The target is a macro domain-containing protein from Iridoviridae.

Target sequence: MITEIKGDITKVKCDYICQQNNCIAVKPHGLSLTIAREMGVCPYSRRRADGKKNLAIEEDRPPLGRILTEKSPFKDVHVICMFAQYSYGTPQSQYYYSRDETYKTREEAFKKCLYRINKRVKKDAKIAFPKYIGCGLASGDWNNYLSMIEEFAVDRDVIIVEYDK

Starting minibinder sequence: SVKERLREIFKEAVKKFPKDPDMIDVAENASDLLEEQFGLSQEELVKAQKEGAKQLEEIYRKNKETGISVSELLDQ

The two are predicted to dock like this:
């Protein structure tokens, strides 16, 4: 079952809040910066920088399709970091790092992240996703991401949170 | 004319990082300016971010190929 609401995902009453994170950056931006500040969970801060650019050394880059789940030190909620994109920006970006990433490999990685959530998280848990996850600067197709979340939510309690200023 | 305004917004965003602009820093600053200046819905902001990401990819690719600064390329 999916419930859509407007608001601030960091303040929603739920058991888990999901975010999509890339594998290569050492600095958070956008929602991941807000989550770092408000929830105290930041996968980027664990990564060692390789030079001047926003780029982690290869050893610190999580594999695509993996998740990291951490309890917030500030609130009674967990953050699920979904490593469903390798680089930041669009998959065809050659500016910072070249790889065989496509919109489809990102969607496959997102589906793998959902599979891992399904295996690790109890069925009665309330899980929140930000609306348009993977679709801003990463340029994903929300229809495809929503379809994957709908399939995941057939036997789960899911909230989709539309940002509302 | 979001495309036209994106170019001007990127020029303003790059001024924050004039000597060594990073594409993520430019894109993030531009997203903040878009939200502040135009009062976009989340759907409109996401659409603008997609367009902006494509424009920045091209500018940074040209910067790497030619050595012309990001700031100068944005003025073309």
């Amino acid at each position: 079952m999916i419930t859509e609401i407007k608001g601030d995902i960091t303040k929603v009453k739920c058991d888990y809040i999901c975010q999509q994170n890339n594998c290569i950056a050492v600095k958070p931006h956008g929602l991941s910066l807000t989550i770092a500040r408000e929830m105290g969970v930041c996968p980027y801060s664990r990564r060692r920088a390789d030079g001047k650019k926003n780029l982690a050394i290869e050893e610190d880059r999580p594999p695509l399709g993996r998740i990291l789940t951490e309890k917030s030190p500030f609130k009674d909620v967990h953050v699920i970091c979904m490593f469903a994109q390798y680089s930041y920006g669009t998959p065809q970006s050659q500016y910072y790092y070249s790889r065989d990433e496509t919109y489809k490999t990102r969607e496959e990685a997102f589906k793998k992240c959902l599979y891992r959530i399904n295996k690790r998280v109890k069925k009665d848990a309330k899980i929140a996703f930000p609306k348009y996850i993977g679709c801003g600067l990463a340029s994903g197709d929300w229809n495809n991401y929503l379809s994957m979340i709908e399939e995941f939510a057939v036997d789960r309690d899911v909230i989709i949170v539309e940002y509302d200023k | 004319s979001v495309k036209e305004r994106l170019r001007e917004i990127f020029k303003e965003a790059v001024k924050k990082f004039p000597k060594d602009p990073d594409m993520i820093d430019v894109a993030e600053n531009a997203s903040d300016l878009l939200e502040e200046q135009f009062g976009l819905s989340q759907e409109e902001l996401v659409k603008a971010q997609k367009e902006g990401a494509k424009q920045l990819e091209e500018i940074y690719r040209k910067n790497k190929e030619t050595g012309i600064s990001v700031s100068e390329l944005l003025d073309q």

Nothing here is measured experimentally; all structures and effects on binding are computational predictions.

Problem: Would you expect mutating the binder's Val46 to Glu, in helix 3, to destabilise the complex?

Solution: Yes, it is predicted to be greatly destabilised. Val46 packs against the target's Tyr132 and Cys135, whereas the mutant has no reliable binding pose. This nonpolar patch probably suits a small hydrophobic side chain better than a carboxylate, which is costly to remove from water. The starting design remains the parent sequence, the best so far.

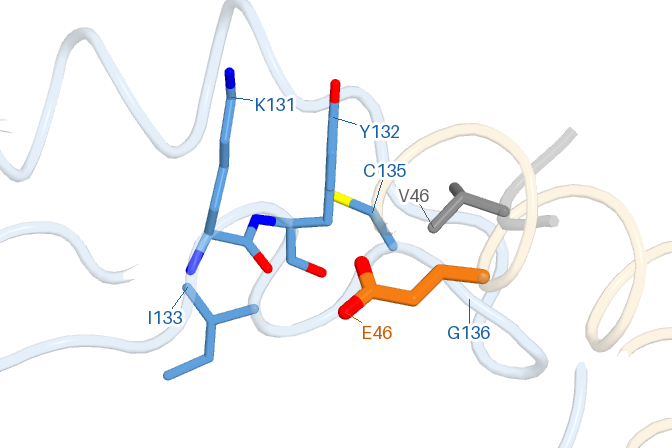
Val46 to Glu on the parent's pose near target Tyr132 and Cys135, with the old side chain gray, the new one orange and target residues blue. Throughout, dashed lines are the polar contacts of just the one model drawn; the text counts only contacts that most of the models share.

Problem: Would a design combining Glu28 to Met in helix 2 with Gln42 to Met in helix 3 be expected to bind less well than the parent sequence?

Solution: Yes, far weaker binding is predicted, and both mutations are dropped. Glu28 lies against the target's His29 and hydrogen-bonds to its Gly30 backbone. Gln42 bonds to the backbone of target Lys131 and Tyr163 while packing against Tyr132, Glu162 and Tyr163. Methionine cannot supply these polar interactions, which may be why the design finds no dependable placement.

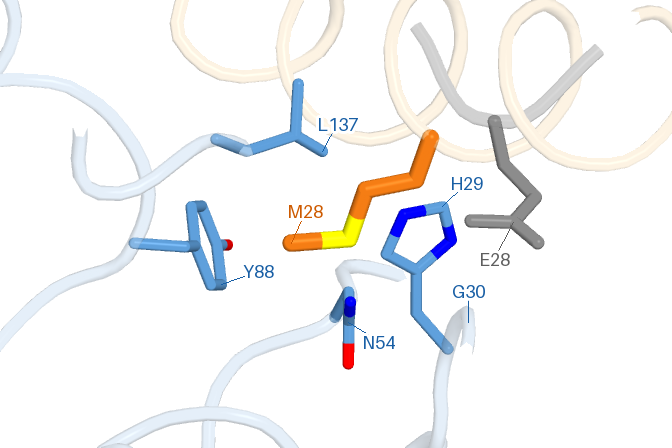
Glu28 to Met near target His29 and Gly30.

Problem: Would Met23 to Arg in helix 2, together with Glu43 to Met in helix 3, help or hurt the interaction?

Solution: The pair is predicted to hurt badly, so the parent stands. Met23 bonds through its backbone to the target's Tyr96, and Glu43 rests against target Tyr132. Either replacement could in principle keep its contact, so these interactions do not explain why the pose becomes uncertain.

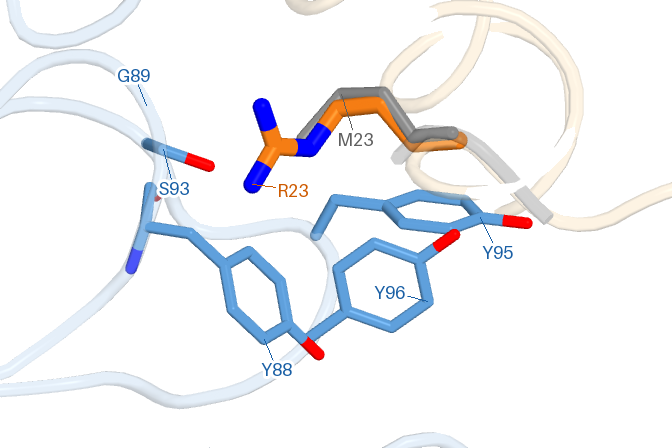
Met23 to Arg on the parent's pose near target Tyr88, Tyr95 and Tyr96.

Problem: Could Asp22 to Ile, in the loop before helix 2, and Tyr60 to Phe, in helix 3, boost the predicted affinity?

Solution: No, they are predicted to reduce it sharply, and neither is kept. Asp22 touches and hydrogen-bonds to the target's Tyr96, while Tyr60 packs against target Tyr95. The mutant cannot be placed with confidence. Phenylalanine preserves the ring, making the loss of Asp22's polar group the more plausible cause, though the mutations are not tested separately.

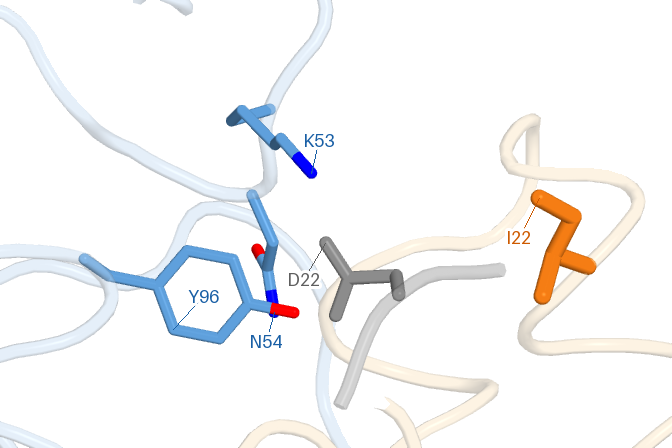
Asp22 to Ile on the parent's pose near target Lys53, Asn54 and Tyr96.

Problem: Would you expect Glu57 to Asp, in helix 3, to destabilise the complex?

Solution: No, the complex is predicted to be stabilised, and this design becomes the parent sequence. Both acids hydrogen-bond to the target's Thr90, but the packing shifts from Thr90 to Ser93. The shorter side chain may fit this polar loop more neatly. The gain comes even though binder Glu35 loses its salt bridge to target Lys165.

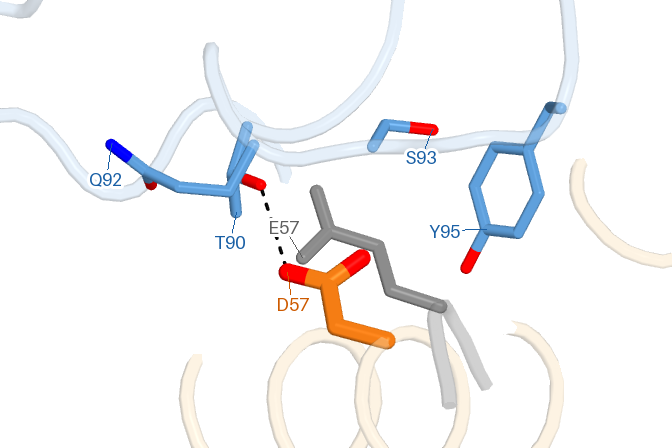
Glu57 to Asp near target Thr90 and Ser93.

Problem: Would a design with Met23 to His and Asp32 to His, both in helix 2, be expected to bind less well than the parent sequence?

Solution: No, better binding is predicted, and both carry forward. Met23 has no persistent contact in this parent, whereas His23 packs against the target's Tyr88, plausibly a favorable meeting of rings. Position 32 makes no lasting contact either way. Binder Asp22 also gains a hydrogen bond to Tyr88 and Asp25 a salt bridge to target Lys27, while binder Lys50 leaves target Cys135. Neither histidine can be credited alone.

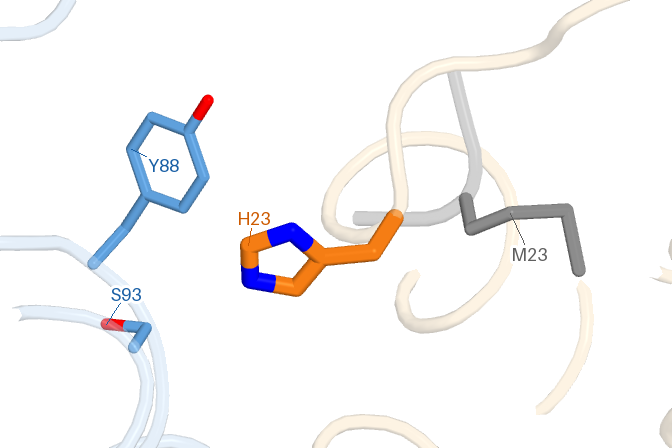
Met23 to His near target Tyr88 and Ser93.

Problem: Would Asp57 to Glu plus Glu65 to Pro, both in helix 3, help or hurt?

Solution: They are predicted to hurt severely and are discarded. Asp57 touches and bonds to the target's Thr90, Glu65 has no regular partner, and the mutant lacks a trustworthy pose. Since the starting design docks with Glu57, suspicion falls mainly on proline, which lacks the backbone NH that a helix uses for hydrogen bonding.

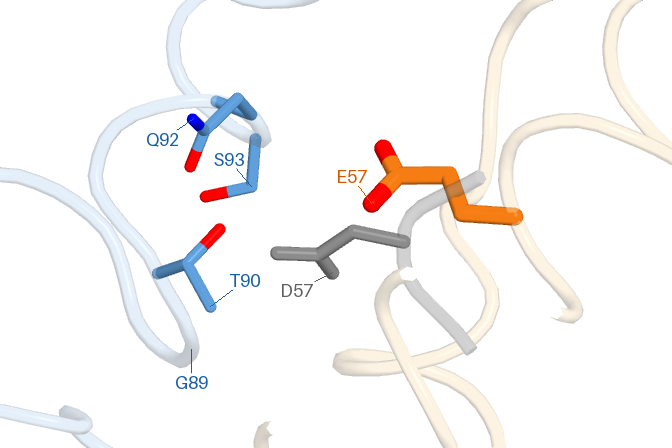
Asp57 to Glu on the parent's pose near target Thr90 and Ser93.

Problem: Could Phe17 to Leu, in a loop, and Ala53 to Ser, in helix 3, boost the predicted affinity?

Solution: Yes, the computed affinity rises, and both join the parent sequence. Ala53 only packs against the target's Leu137, whereas Ser53 hydrogen-bonds to its backbone. A hydroxyl can satisfy a backbone group while adding little bulk. Neither residue at position 17 engages the target consistently, although an effect on the binder's fold cannot be excluded.

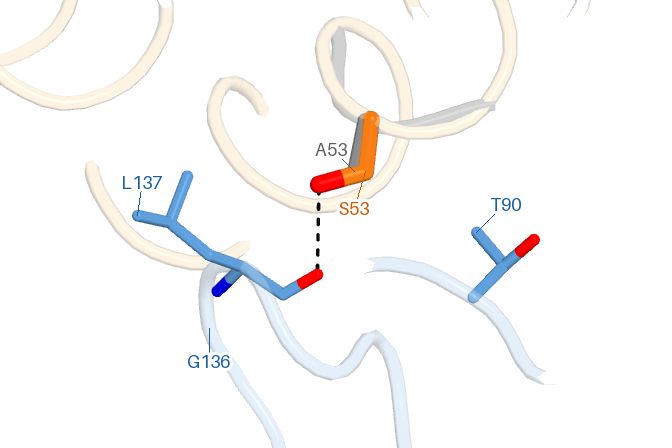
Ala53 to Ser near target Gly136 and Leu137.

Problem: Would you expect Asp22 to Glu in the loop, with Glu43 to Lys in helix 3, to destabilise the complex?

Solution: No, predicted stability stays about the same, so the parent is retained. Glu22 keeps the hydrogen bond to the target's Tyr88 but packs against target Lys53 and Asn54 instead, also bonding to the Asn54 backbone. Lys43 rests on target Tyr132 as Glu43 does, suggesting that this contact depends more on the side chain's carbon stem than its charge. Opposing effects could also be cancelling.

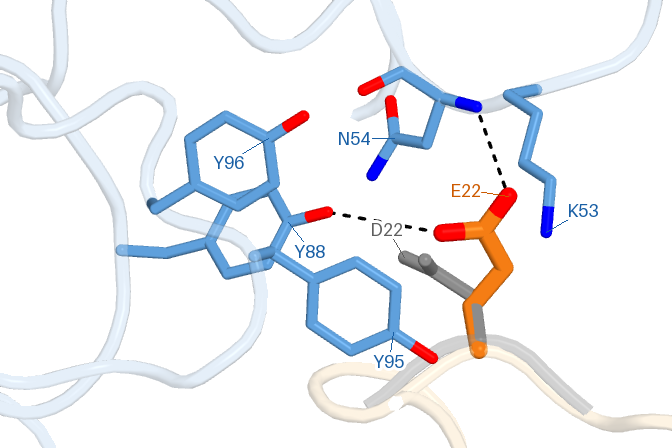
Asp22 to Glu near target Lys53, Asn54 and Tyr88.

Problem: Would weaker binding be expected with Glu35 to Val in helix 2 and Leu56 to Val in helix 3?

Solution: Yes, weaker binding is predicted, and neither is adopted. Glu35 only grazes the target's Tyr163 and Lys165, and Val35 just brushes Lys165. Position 56 has no stable contact. Elsewhere, binder Ala27 loses target Leu137, while binder His23, Lys50 and Ser53 gain contacts. These mixed changes give no clear explanation, though valine's poor helix propensity may matter.

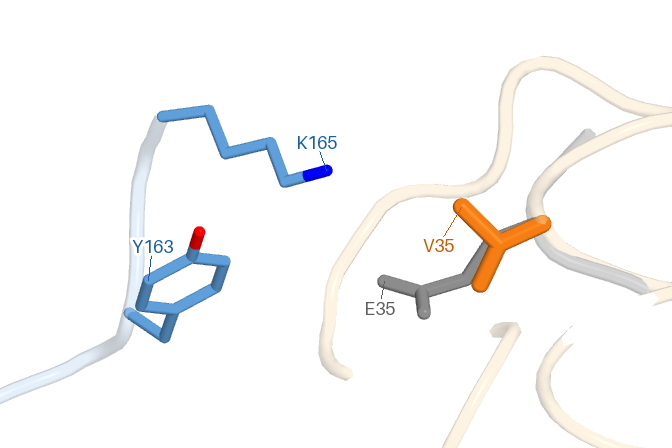
Glu35 to Val near target Tyr163 and Lys165.

Problem: Would Lys54 to Phe and Asn63 to His, both in helix 3, help or hurt?

Solution: They are predicted to help, and both enter the parent sequence. Lys54 hardly reaches the target's Thr90, but Phe54 packs against Thr90 and Ser139, and binder His23 settles against target Tyr88. A broad, rigid ring probably covers this surface better than a flexible lysine. Position 63 has no sustained contact before or after, but its share of the gain is unknown.

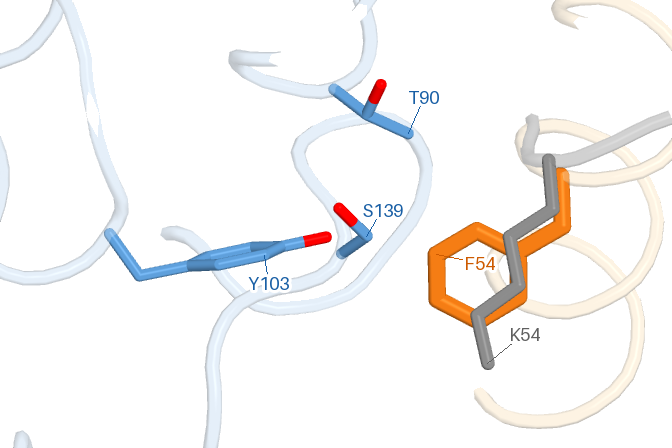
Lys54 to Phe near target Thr90, Tyr103 and Ser139.

Problem: Could Ser31 to Pro, in helix 2, boost the predicted affinity?

Solution: No, it is predicted to reduce affinity greatly and is rejected. Proline packs against the target's Leu137, which serine only skims, but binder Asp22 and His23 lose their hold on target Tyr88. Proline probably distorts the helix, so a local gain costs contacts farther away.

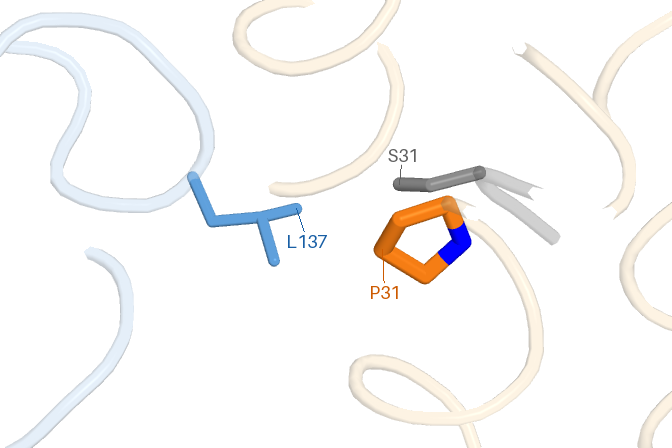
Ser31 to Pro near target Leu137.

Problem: Would you expect Ile24 to Glu, in helix 2, to destabilise the complex?

Solution: Yes, the modelled complex is destabilised, so Ile24 stays. Both residues pack against the target's His29 and Tyr88. Glutamate adds a hydrogen bond to target Asn54, and binder Asp25 gains one to His29, but binder Asp22 loses Tyr88. The new bonds may not repay that loss and the cost of placing a charge against these rings.

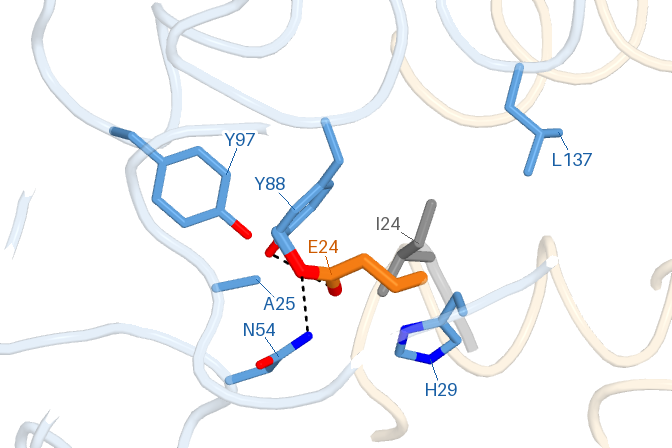
Ile24 to Glu near target His29, Asn54 and Tyr88.

Problem: Would a design with Glu28 to Met on its own be expected to bind less well than the parent sequence?

Solution: Yes, weaker binding is predicted, and Glu28 is retained. Methionine still packs against the target's His29 but gives up the bond to the Gly30 backbone, and binder Asp22 no longer packs against target Tyr88. Packing alone appears insufficient here. This milder setback suggests that Gln42 to Met contributes to the earlier double mutant's large loss, although the parents differ.

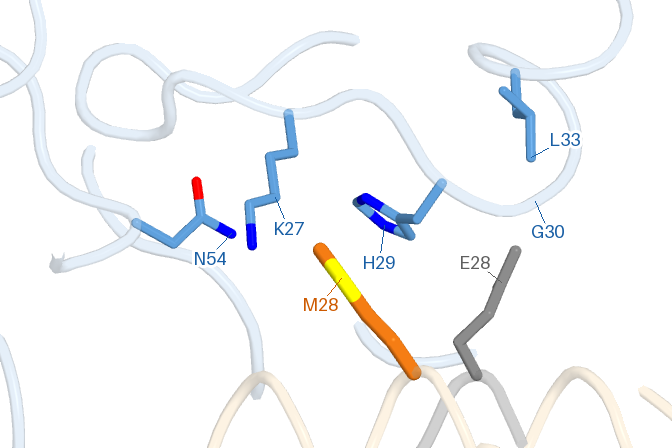
Glu28 to Met near target Lys27, His29 and Gly30.

Problem: Would Ser31 to Asp with His32 to Thr, both in helix 2, help or hurt?

Solution: They are predicted to hurt, leaving the parent unchanged. Asp31 loses serine's faint contact with the target's Leu137, and position 32 remains without a steady partner. So small a change explains little, though a charge near leucine or a less stable helix could contribute.

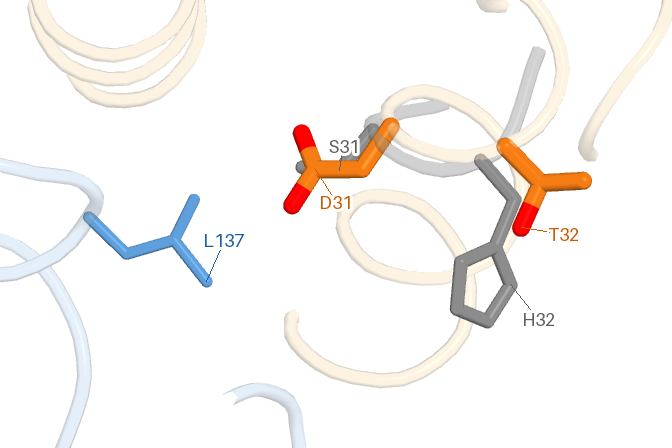
Ser31 to Asp and His32 to Thr, shown with target Leu137.

Problem: Could Ala27 to Leu, in helix 2, boost the predicted affinity?

Solution: No, the computed affinity falls, so alanine stays. Both side chains pack against the target's Leu137, and leucine finds no new partner. The contacts do not show why it fares worse, but the space may suit only a small residue.

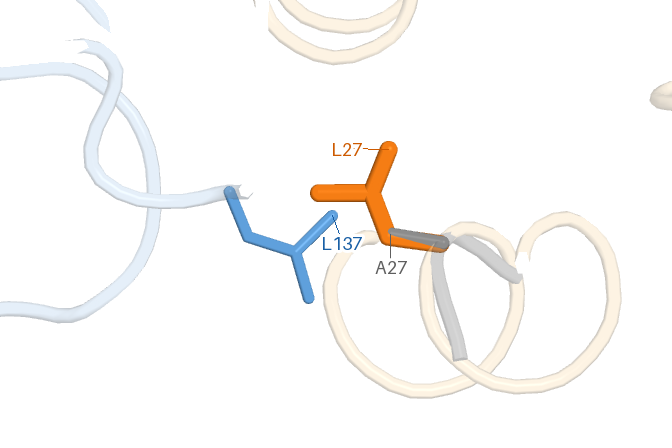
Ala27 to Leu near target Leu137.

The best design carries Phe17 to Leu, Met23 to His, Asp32 to His, Ala53 to Ser, Lys54 to Phe, Glu57 to Asp and Asn63 to His. It is predicted to bind far better than the starting design, with a confidently modelled interface.

Final sequence: SVKERLREIFKEAVKKLPKDPDHIDVAENASHLLEEQFGLSQEELVKAQKEGSFQLDEIYRKHKETGISVSELLDQ

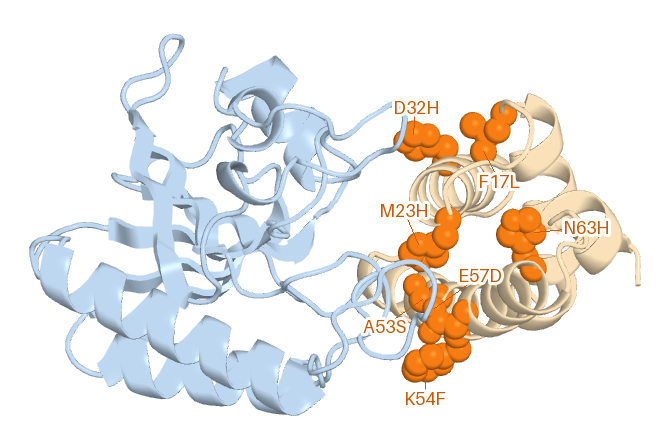
The final complex, with the target pale blue, the binder pale orange and side chains that differ from the start as orange spheres.

The predictions favor a binder that holds this target with helices 2 and 3. In and just before helix 2, they favor an acid at 22 and His23 against target Tyr88, hydrophobic Ile24 against His29 and Tyr88, Asp25 paired with Lys27, small Ala27 against Leu137, and Glu28 bonding to the Gly30 backbone.

Along helix 3, they favor nonpolar Val46 against target Tyr132 and Cys135, aromatic Phe54 over Thr90 and Ser139, and short, acidic Asp57 at Thr90. The binder's polar Gln42, Lys50 and Ser53 bond to the target's backbone, Gln49 lies against target Gly136 and Leu137, and Tyr60 meets target Tyr95. Position 43 appears to accept either charge. Support for His23, Ser53 and Phe54 comes only from paired mutations, and Asp25, Gln49 and Lys50 are never varied.

The predictions argue against an acid at 24 or 46, extra bulk at 27, proline within the helices, and trading the hydrogen-bonding groups at 22, 28 or 42 for hydrophobic ones, with the evidence on that last point clearest at 28.